How does an antibody grip a surface where acidic and basic side chains crowd together, so that a charge suited to one may be repelled by its neighbour? That is the problem posed by this site on an HTH marR-type domain-containing protein.

Target sequence: MRATNGGFLISQVKQVQGRVFDAMLQEAGIEEFNGAQGRILYILWQEDNLPIVELSRRTGLAKTTLTGMLDRMEEKGILERRFDKKDRRQVRIILSDKARELNDKYNQVSDAMNERFYRGFTDSEIKQFEETLERILRNLTQE

Starting antibody Fv: VH: EVQLQQSGAELVKAGASVKLSCPASGLRFIFYLMHWVKQRPEQGLEWIGRINPYYGDTKFDPKFQGKATITADTSSNTAYLQLSSLTSEDTAVYYCARQYFMSMVYWGQGTTLTVSS VL: DIQMTQSSSSFSVSLGDRVTITCKATEDIRNYVAWYQQKPGSAPRLLISGASKLQTGVPSRFSGSGSGKDYTLSITSLQTEDVATYYCQQHFYSVWTFGGGTKLEIK

Co-folded model of the target and the binder:
Amino acid sequence: MRATNGGFLISQVKQVQGRVFDAMLQEAGIEEFNGAQGRILYILWQEDNLPIVELSRRTGLAKTTLTGMLDRMEEKGILERRFDKKDRRQVRIILSDKARELNDKYNQVSDAMNERFYRGFTDSEIKQFEETLERILRNLTQE
Amino acid sequence: EVQLQQSGAELVKAGASVKLSCPASGLRFIFYLMHWVKQRPEQGLEWIGRINPYYGDTKFDPKFQGKATITADTSSNTAYLQLSSLTSEDTAVYYCARQYFMSMVYWGQGTTLTVSS
Amino acid sequence: DIQMTQSSSSFSVSLGDRVTITCKATEDIRNYVAWYQQKPGSAPRLLISGASKLQTGVPSRFSGSGSGKDYTLSITSLQTEDVATYYCQQHFYSVWTFGGGTKLEIK
């Protein structure tokens, strides 16, 4: 096996991309959430009114981490908890009107991030890059 | 450019099964939900269900449980709708639609299914 | 599951009319309402999302409003190309449901 830099480079790209994206959010006037909280909102912007257990499954976040993030987001008025009318043991997460209005601006920032991320790439290069990342992911998740 | 190029018309005997295809292009397939919608002749729209291509999970209207199966093949960027135990009630146009954020924004042209006795 | 009811199955209309189509849900759907236009032989087209957000490329004579359980689609100064069937649809709950449709017909 030759010496390789792939893992280190992936770590650097992830870290820098995170800082760039957070800065782009702030520049667009989105101060209500950070990138991590944005992942929760992204799921809810596709399917709102989800049980906490489903949100935990989709985010992959530990229950305690998710609950803490939801508490902070609820304190900021970004989302609310509601008991399910038919099953009161089930708590559902619902976007506030404020958070729903941020969807379009978030999407614009996300599009701009993708344009910056792939600047100078051809469609073929992007496809090959993403296929390679998926192959690596399969190697890491299969026994 | 987003395109949903649905498979061609099908004529199938009652009791058989059919699998309709919806190849998608133009957007990353795994990041957007794919929906199937039924429309019988001279009738309204009925939501069948949807699949999340990334997670592979599905949701269905209860009336289609056991009738419909929705799958996705990420290598070919294609969503599928399989209908089993066909009856005359299954004669309809079937649309696939790609969700963009919270709405069905991109629609296929529809596949006409005719079930003969 | 929730039901979406469009009170009128059809309207007879004249060019230039103001037309209002209503849709009622059995539960509060928090403005998670879309409106679609469908012409014969064609797939539906999204007009309005989020109860009131006009989609790109849709003429400004279309508008949506409402809250809670009650929603409307309005067309001002009806044009020939607006003759179609209109559907409301909710996506607040995991099972999505369409209204029964409202067909516009020229007198």

Numbering is sequential along each chain, and antibody residues are marked heavy-chain or light-chain. All structures and binding changes are computed predictions, unconfirmed by measurement. Each round starts from the baseline, the best design so far.

## Round 1

Q: Would a variant with heavy-chain Tyr55Phe and Phe101Tyr bind better or worse than the baseline?

A: Neither; it is predicted to bind about the same. Heavy-chain position 55 still rests against target Arg58 but loses its hydrogen bond to that backbone, while heavy-chain Tyr101 gains one to target Asn107. The hydroxyl lost and the hydroxyl gained may offset each other. The baseline stays.

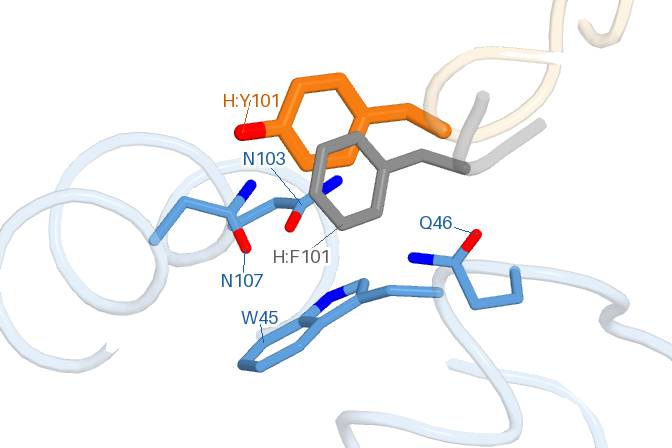
Heavy-chain Phe101Tyr near target Trp45, Asn103 and Asn107, with the old side chain gray, the new one orange and target residues blue. Dashes in these pictures mark polar contacts in a single prediction; only those that persist from model to model count as bonds in the text.

## Round 2

Q: With heavy-chain Tyr100Met and light-chain Arg30Ala, should we expect improvement?

A: No, expect a decline. Heavy-chain position 100 loses a faint contact with target Asp111. Light-chain position 30 gives up a salt bridge to target Glu80 and a backbone hydrogen bond to target Arg100. Alanine may be too small here, though either substitution could be responsible. Neither is kept.

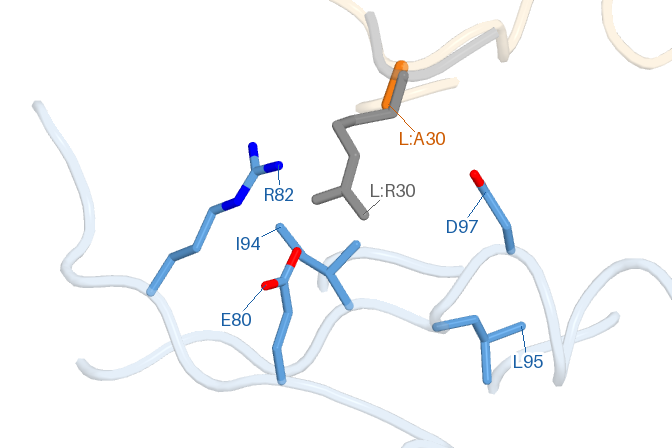
Light-chain Arg30Ala with target Glu80, Arg82 and Ile94.

## Round 3

Q: How do heavy-chain Asn52Tyr and light-chain Tyr32Arg affect the design?

A: It is predicted to outperform the baseline. Heavy-chain Tyr52 lies against target Arg58, where asparagine had no lasting contact. Light-chain Arg32 replaces a hydrogen bond to target Asp48 with a salt bridge and hydrogen-bonds to the backbone of target Leu95. These gains plausibly outweigh repulsion from nearby target Arg100. Both substitutions are carried forward.

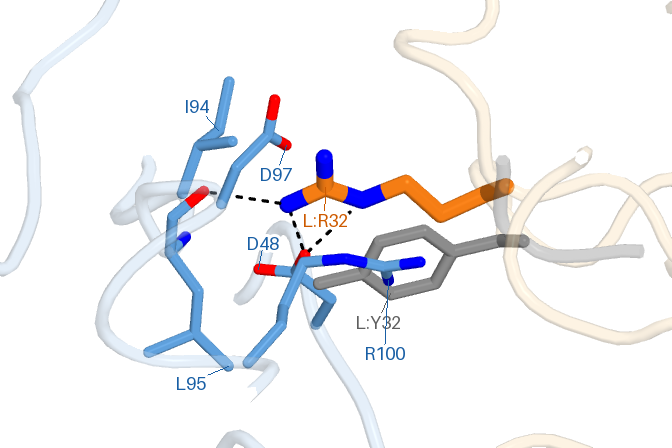
Light-chain Tyr32Arg with target Asp48, Leu95 and Arg100.

## Round 4

Q: Do heavy-chain Phe31His, Leu33Trp and Tyr52Ser impair binding?

A: No, predicted binding is about unchanged. Heavy-chain His31 meets target Tyr42 more fully than phenylalanine did. However, heavy-chain Trp33 only grazes target Glu47, where leucine packed, and heavy-chain Ser52 loses the contact with target Arg58. Gains and losses may balance, and the baseline stays.

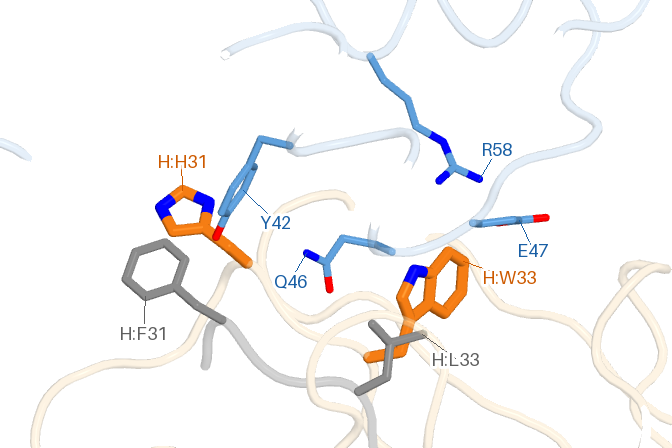
Heavy-chain Leu33Trp and Phe31His with target Tyr42, Gln46, Glu47 and Arg58.

## Round 5

Q: Together, are heavy-chain Ile30Asp and Tyr55Trp and light-chain Phe92Ser affinity-enhancing, reducing or neutral?

A: Strongly affinity-reducing in the prediction, with no reliable bound structure. Previously, light-chain Phe92 covered target Asn49 and Ile94, heavy-chain Tyr55 held target Arg58, and heavy-chain Ile30 brushed target Glu134. Lost packing or an acid placed near that glutamate could be at fault. All three are dropped.

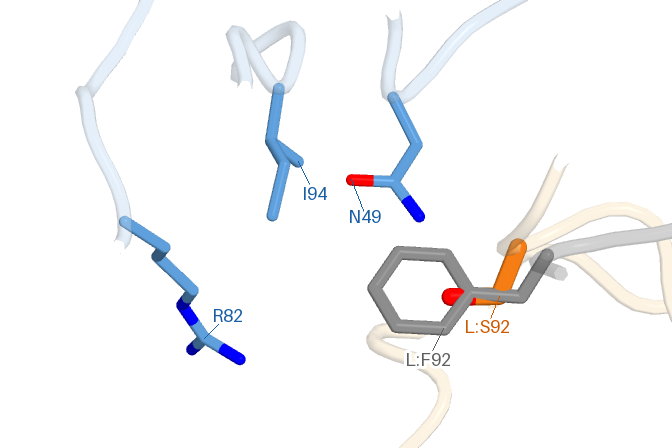
Light-chain Phe92Ser with target Asn49, Arg82 and Ile94.

## Round 6

Q: Would heavy-chain Ile30Leu with light-chain Arg30Tyr bind better or worse?

A: About the same, by prediction. Heavy-chain Leu30 makes fuller contact with target Glu134. Light-chain Tyr30 sheds both the salt bridge to target Glu80 and the charge conflict with target Arg82, perhaps an even trade. The baseline stays.

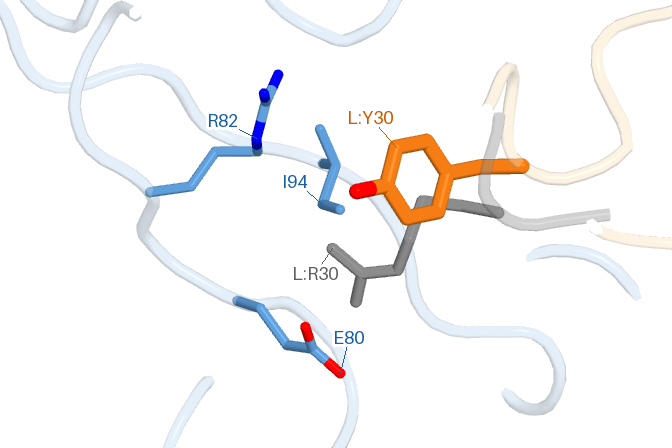
Light-chain Arg30Tyr with target Glu80, Arg82 and Ile94.

## Round 7

Q: Should heavy-chain Gly56Arg and Met102Asn with light-chain Arg30Tyr improve the binder?

A: Yes, improvement is expected. Light-chain Tyr30 again forgoes the salt bridge, but now packs against target Arg82 and hydrogen-bonds to it. Heavy-chain Arg56 just reaches target Arg138, while heavy-chain Asn102 loses methionine's packing against target Trp45 and Asp48. A neutral ring may suit that mixed-charge patch on the light-chain side, but no substitution can be credited alone. All three join the baseline.

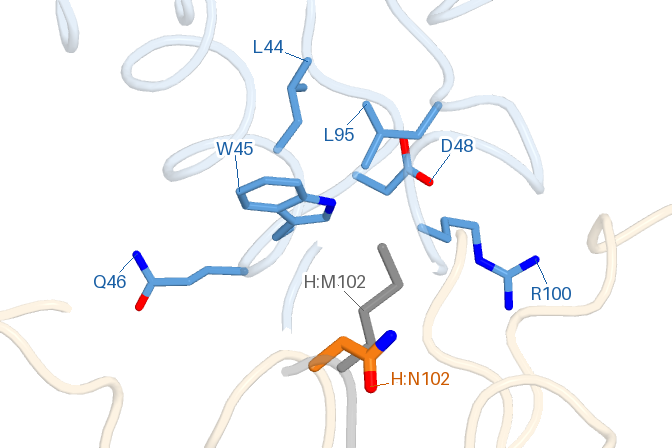
Heavy-chain Met102Asn with target Trp45, Gln46 and Asp48.

## Round 8

Q: How does heavy-chain Phe29Ile compare with the baseline?

A: It is predicted to do better. Neither side chain makes a stable target contact, but neighbouring heavy-chain Arg28 gains a salt bridge to target Glu131 and packing against Glu134, despite nearing target Arg138. The smaller residue may let the loop settle differently. The substitution is kept.

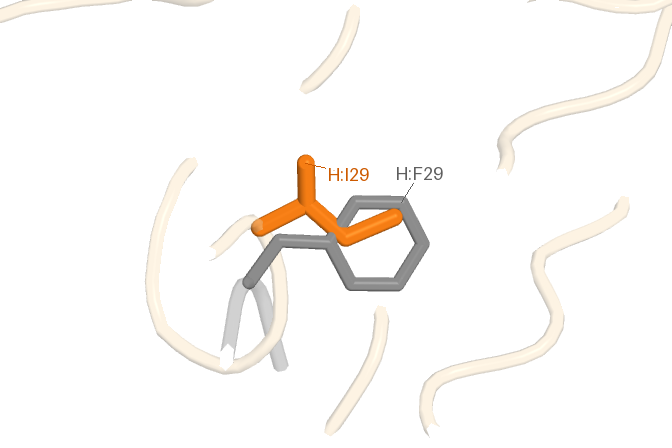
Heavy-chain Phe29Ile, with the old binder laid onto the new pose and no target residue close enough to draw.

## Round 9

Q: Do heavy-chain Arg28Asn and Arg56Lys with light-chain Tyr93Leu impair binding?

A: Yes, predicted binding falls sharply, and no dependable complex emerges. In the baseline, heavy-chain Arg28 pairs with target Glu131 and Glu134, whereas heavy-chain Arg56 and light-chain Tyr93 make little or no contact. Losing those salt bridges is the likeliest cause, though it is not tested alone. None is kept.

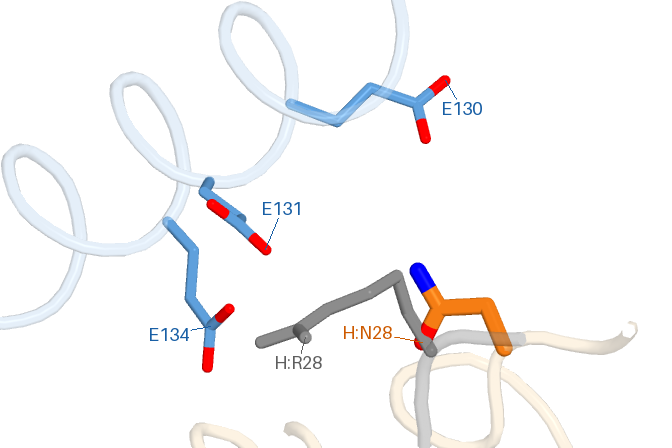
Heavy-chain Arg28Asn with target Glu130, Glu131 and Glu134.

## Round 10

Q: Do heavy-chain Leu33Arg and Asp57Tyr enhance affinity, reduce it or leave it alone?

A: They are predicted to reduce it greatly. Heavy-chain Arg33 trades packing on target Glu47 for a salt bridge and hydrogen-bonds to target Gln46. Heavy-chain Tyr57 engages target Arg57. However, target Arg58 loses its aspartate partner and gains a positive neighbour in heavy-chain Arg33, which may cost more than the new contacts return. The baseline stays.

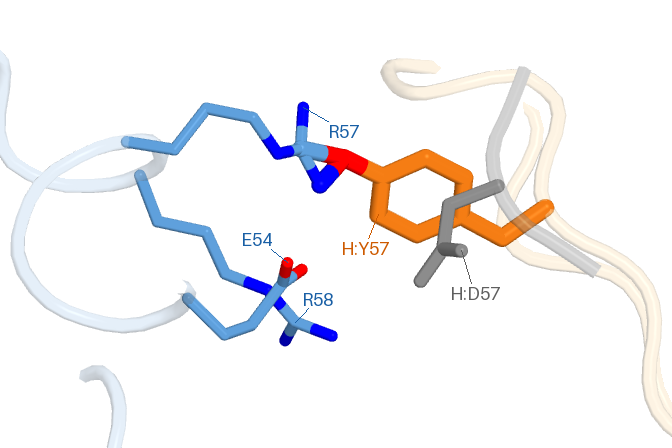
Heavy-chain Asp57Tyr with target Glu54, Arg57 and Arg58.

## Round 11

Q: Would heavy-chain Asp57Arg with light-chain Phe92Gly bind better or worse?

A: Far worse, by prediction, and the antibody cannot be placed with confidence. Arginine reverses the charge that paired with target Arg58, and glycine removes the ring covering target Asn49 and Ile94. Either could be damaging, and both are dropped.

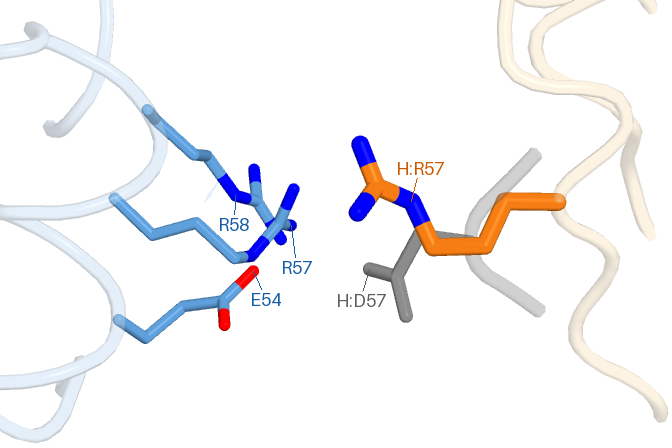
Heavy-chain Asp57Arg with target Glu54, Arg57 and Arg58.

## Round 12

Q: If we introduce heavy-chain Arg28Asp and light-chain Phe92Tyr, should the binder improve?

A: No, expect a steep decline, with no trustworthy structure to inspect. Aspartate would plausibly repel target Glu131 and Glu134, the arginine's former partners. Whether the added hydroxyl near target Asn49 and Ile94 also hurts is unresolved. Neither is kept.

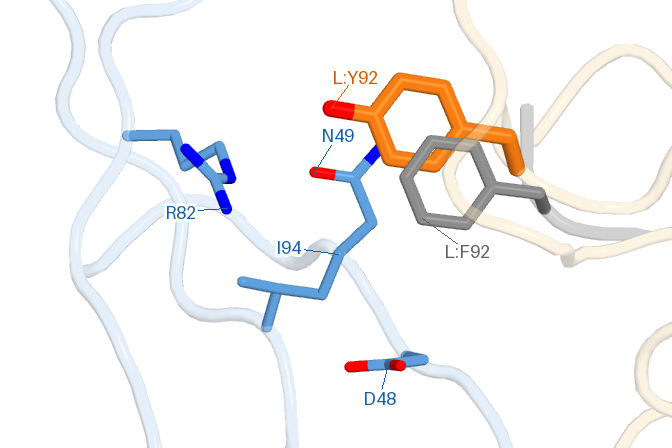
Light-chain Phe92Tyr with target Asp48, Asn49 and Ile94.

## Round 13

Q: How does a variant with light-chain Arg32Tyr and Phe92Leu fare?

A: It is predicted to underperform the baseline. Light-chain Tyr32 hydrogen-bonds to target Asp48 instead of forming a salt bridge, and loses the link to target Leu95. Light-chain Leu92 makes a backbone hydrogen bond to target Asn49 but lacks the ring's packing. The antibody also shifts, moving heavy-chain Arg28 from target Glu131 to Glu130, so the cost may be spread across the interface. The baseline stays.

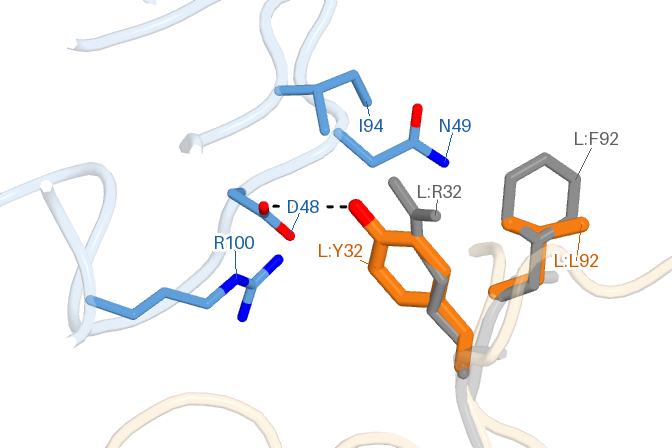
Light-chain Arg32Tyr and Phe92Leu near target Asp48, Asn49 and Ile94, with the old binder laid onto the new pose.

## Round 14

Q: Do heavy-chain Arg56Glu and light-chain Phe92His impair binding?

A: Yes, modelled binding is much worse. Heavy-chain position 56 has no persistent contact either way. Light-chain His92 stays against target Asn49, adding a backbone hydrogen bond, but loses target Ile94. A polar ring may suit that hydrophobic side chain poorly, though the heavy-chain charge reversal could also matter. Both are dropped.

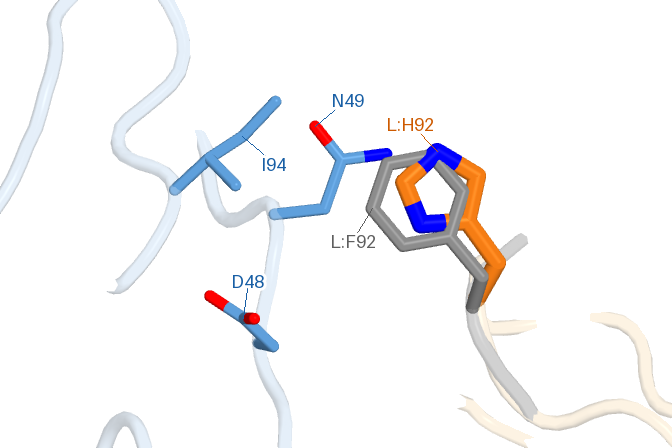
Light-chain Phe92His with target Asp48, Asn49 and Ile94.

## What this target wants

The best design comes from round 8 and is predicted to bind far better than the start. It carries heavy-chain Phe29Ile, Asn52Tyr, Gly56Arg and Met102Asn, with light-chain Arg30Tyr and Tyr32Arg.

Final sequence: VH: EVQLQQSGAELVKAGASVKLSCPASGLRIIFYLMHWVKQRPEQGLEWIGRIYPYYRDTKFDPKFQGKATITADTSSNTAYLQLSSLTSEDTAVYYCARQYFNSMVYWGQGTTLTVSS VL: DIQMTQSSSSFSVSLGDRVTITCKATEDIYNRVAWYQQKPGSAPRLLISGASKLQTGVPSRFSGSGSGKDYTLSITSLQTEDVATYYCQQHFYSVWTFGGGTKLEIK

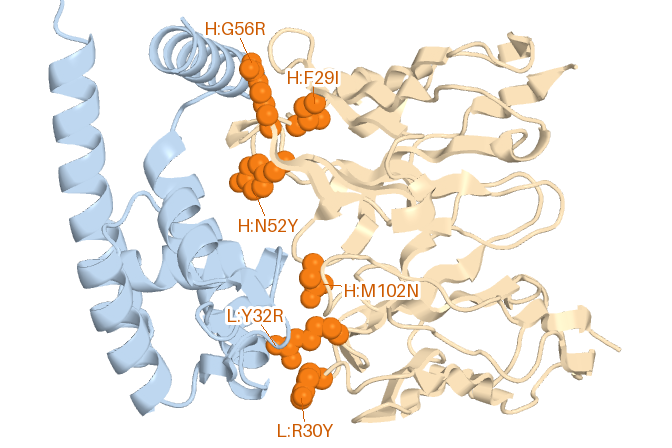
The final complex, with the target pale blue, the binder pale orange and side chains that differ from the start as orange spheres.

The predictions favor charges matched to local partners. Heavy-chain Arg28 meets target Glu131 and Glu134, heavy-chain Arg50 meets target Glu47, and heavy-chain Asp57 meets target Arg58. Light-chain Arg32 and Lys53 pair with target Asp48 and Asp104, respectively.

They also favor a nonpolar ring, light-chain Phe92, over target Asn49 and Ile94, and tyrosines against arginines: heavy-chain Tyr52 and Tyr55 on target Arg58, and light-chain Tyr30 on target Arg82. Heavy-chain Ile29, the only substitution tested alone, appears to help indirectly.

The predictions argue against removing or reversing the charges at heavy-chain positions 28 and 57, and against replacing light-chain Phe92. Every such variant fares worse, although each also carries other substitutions.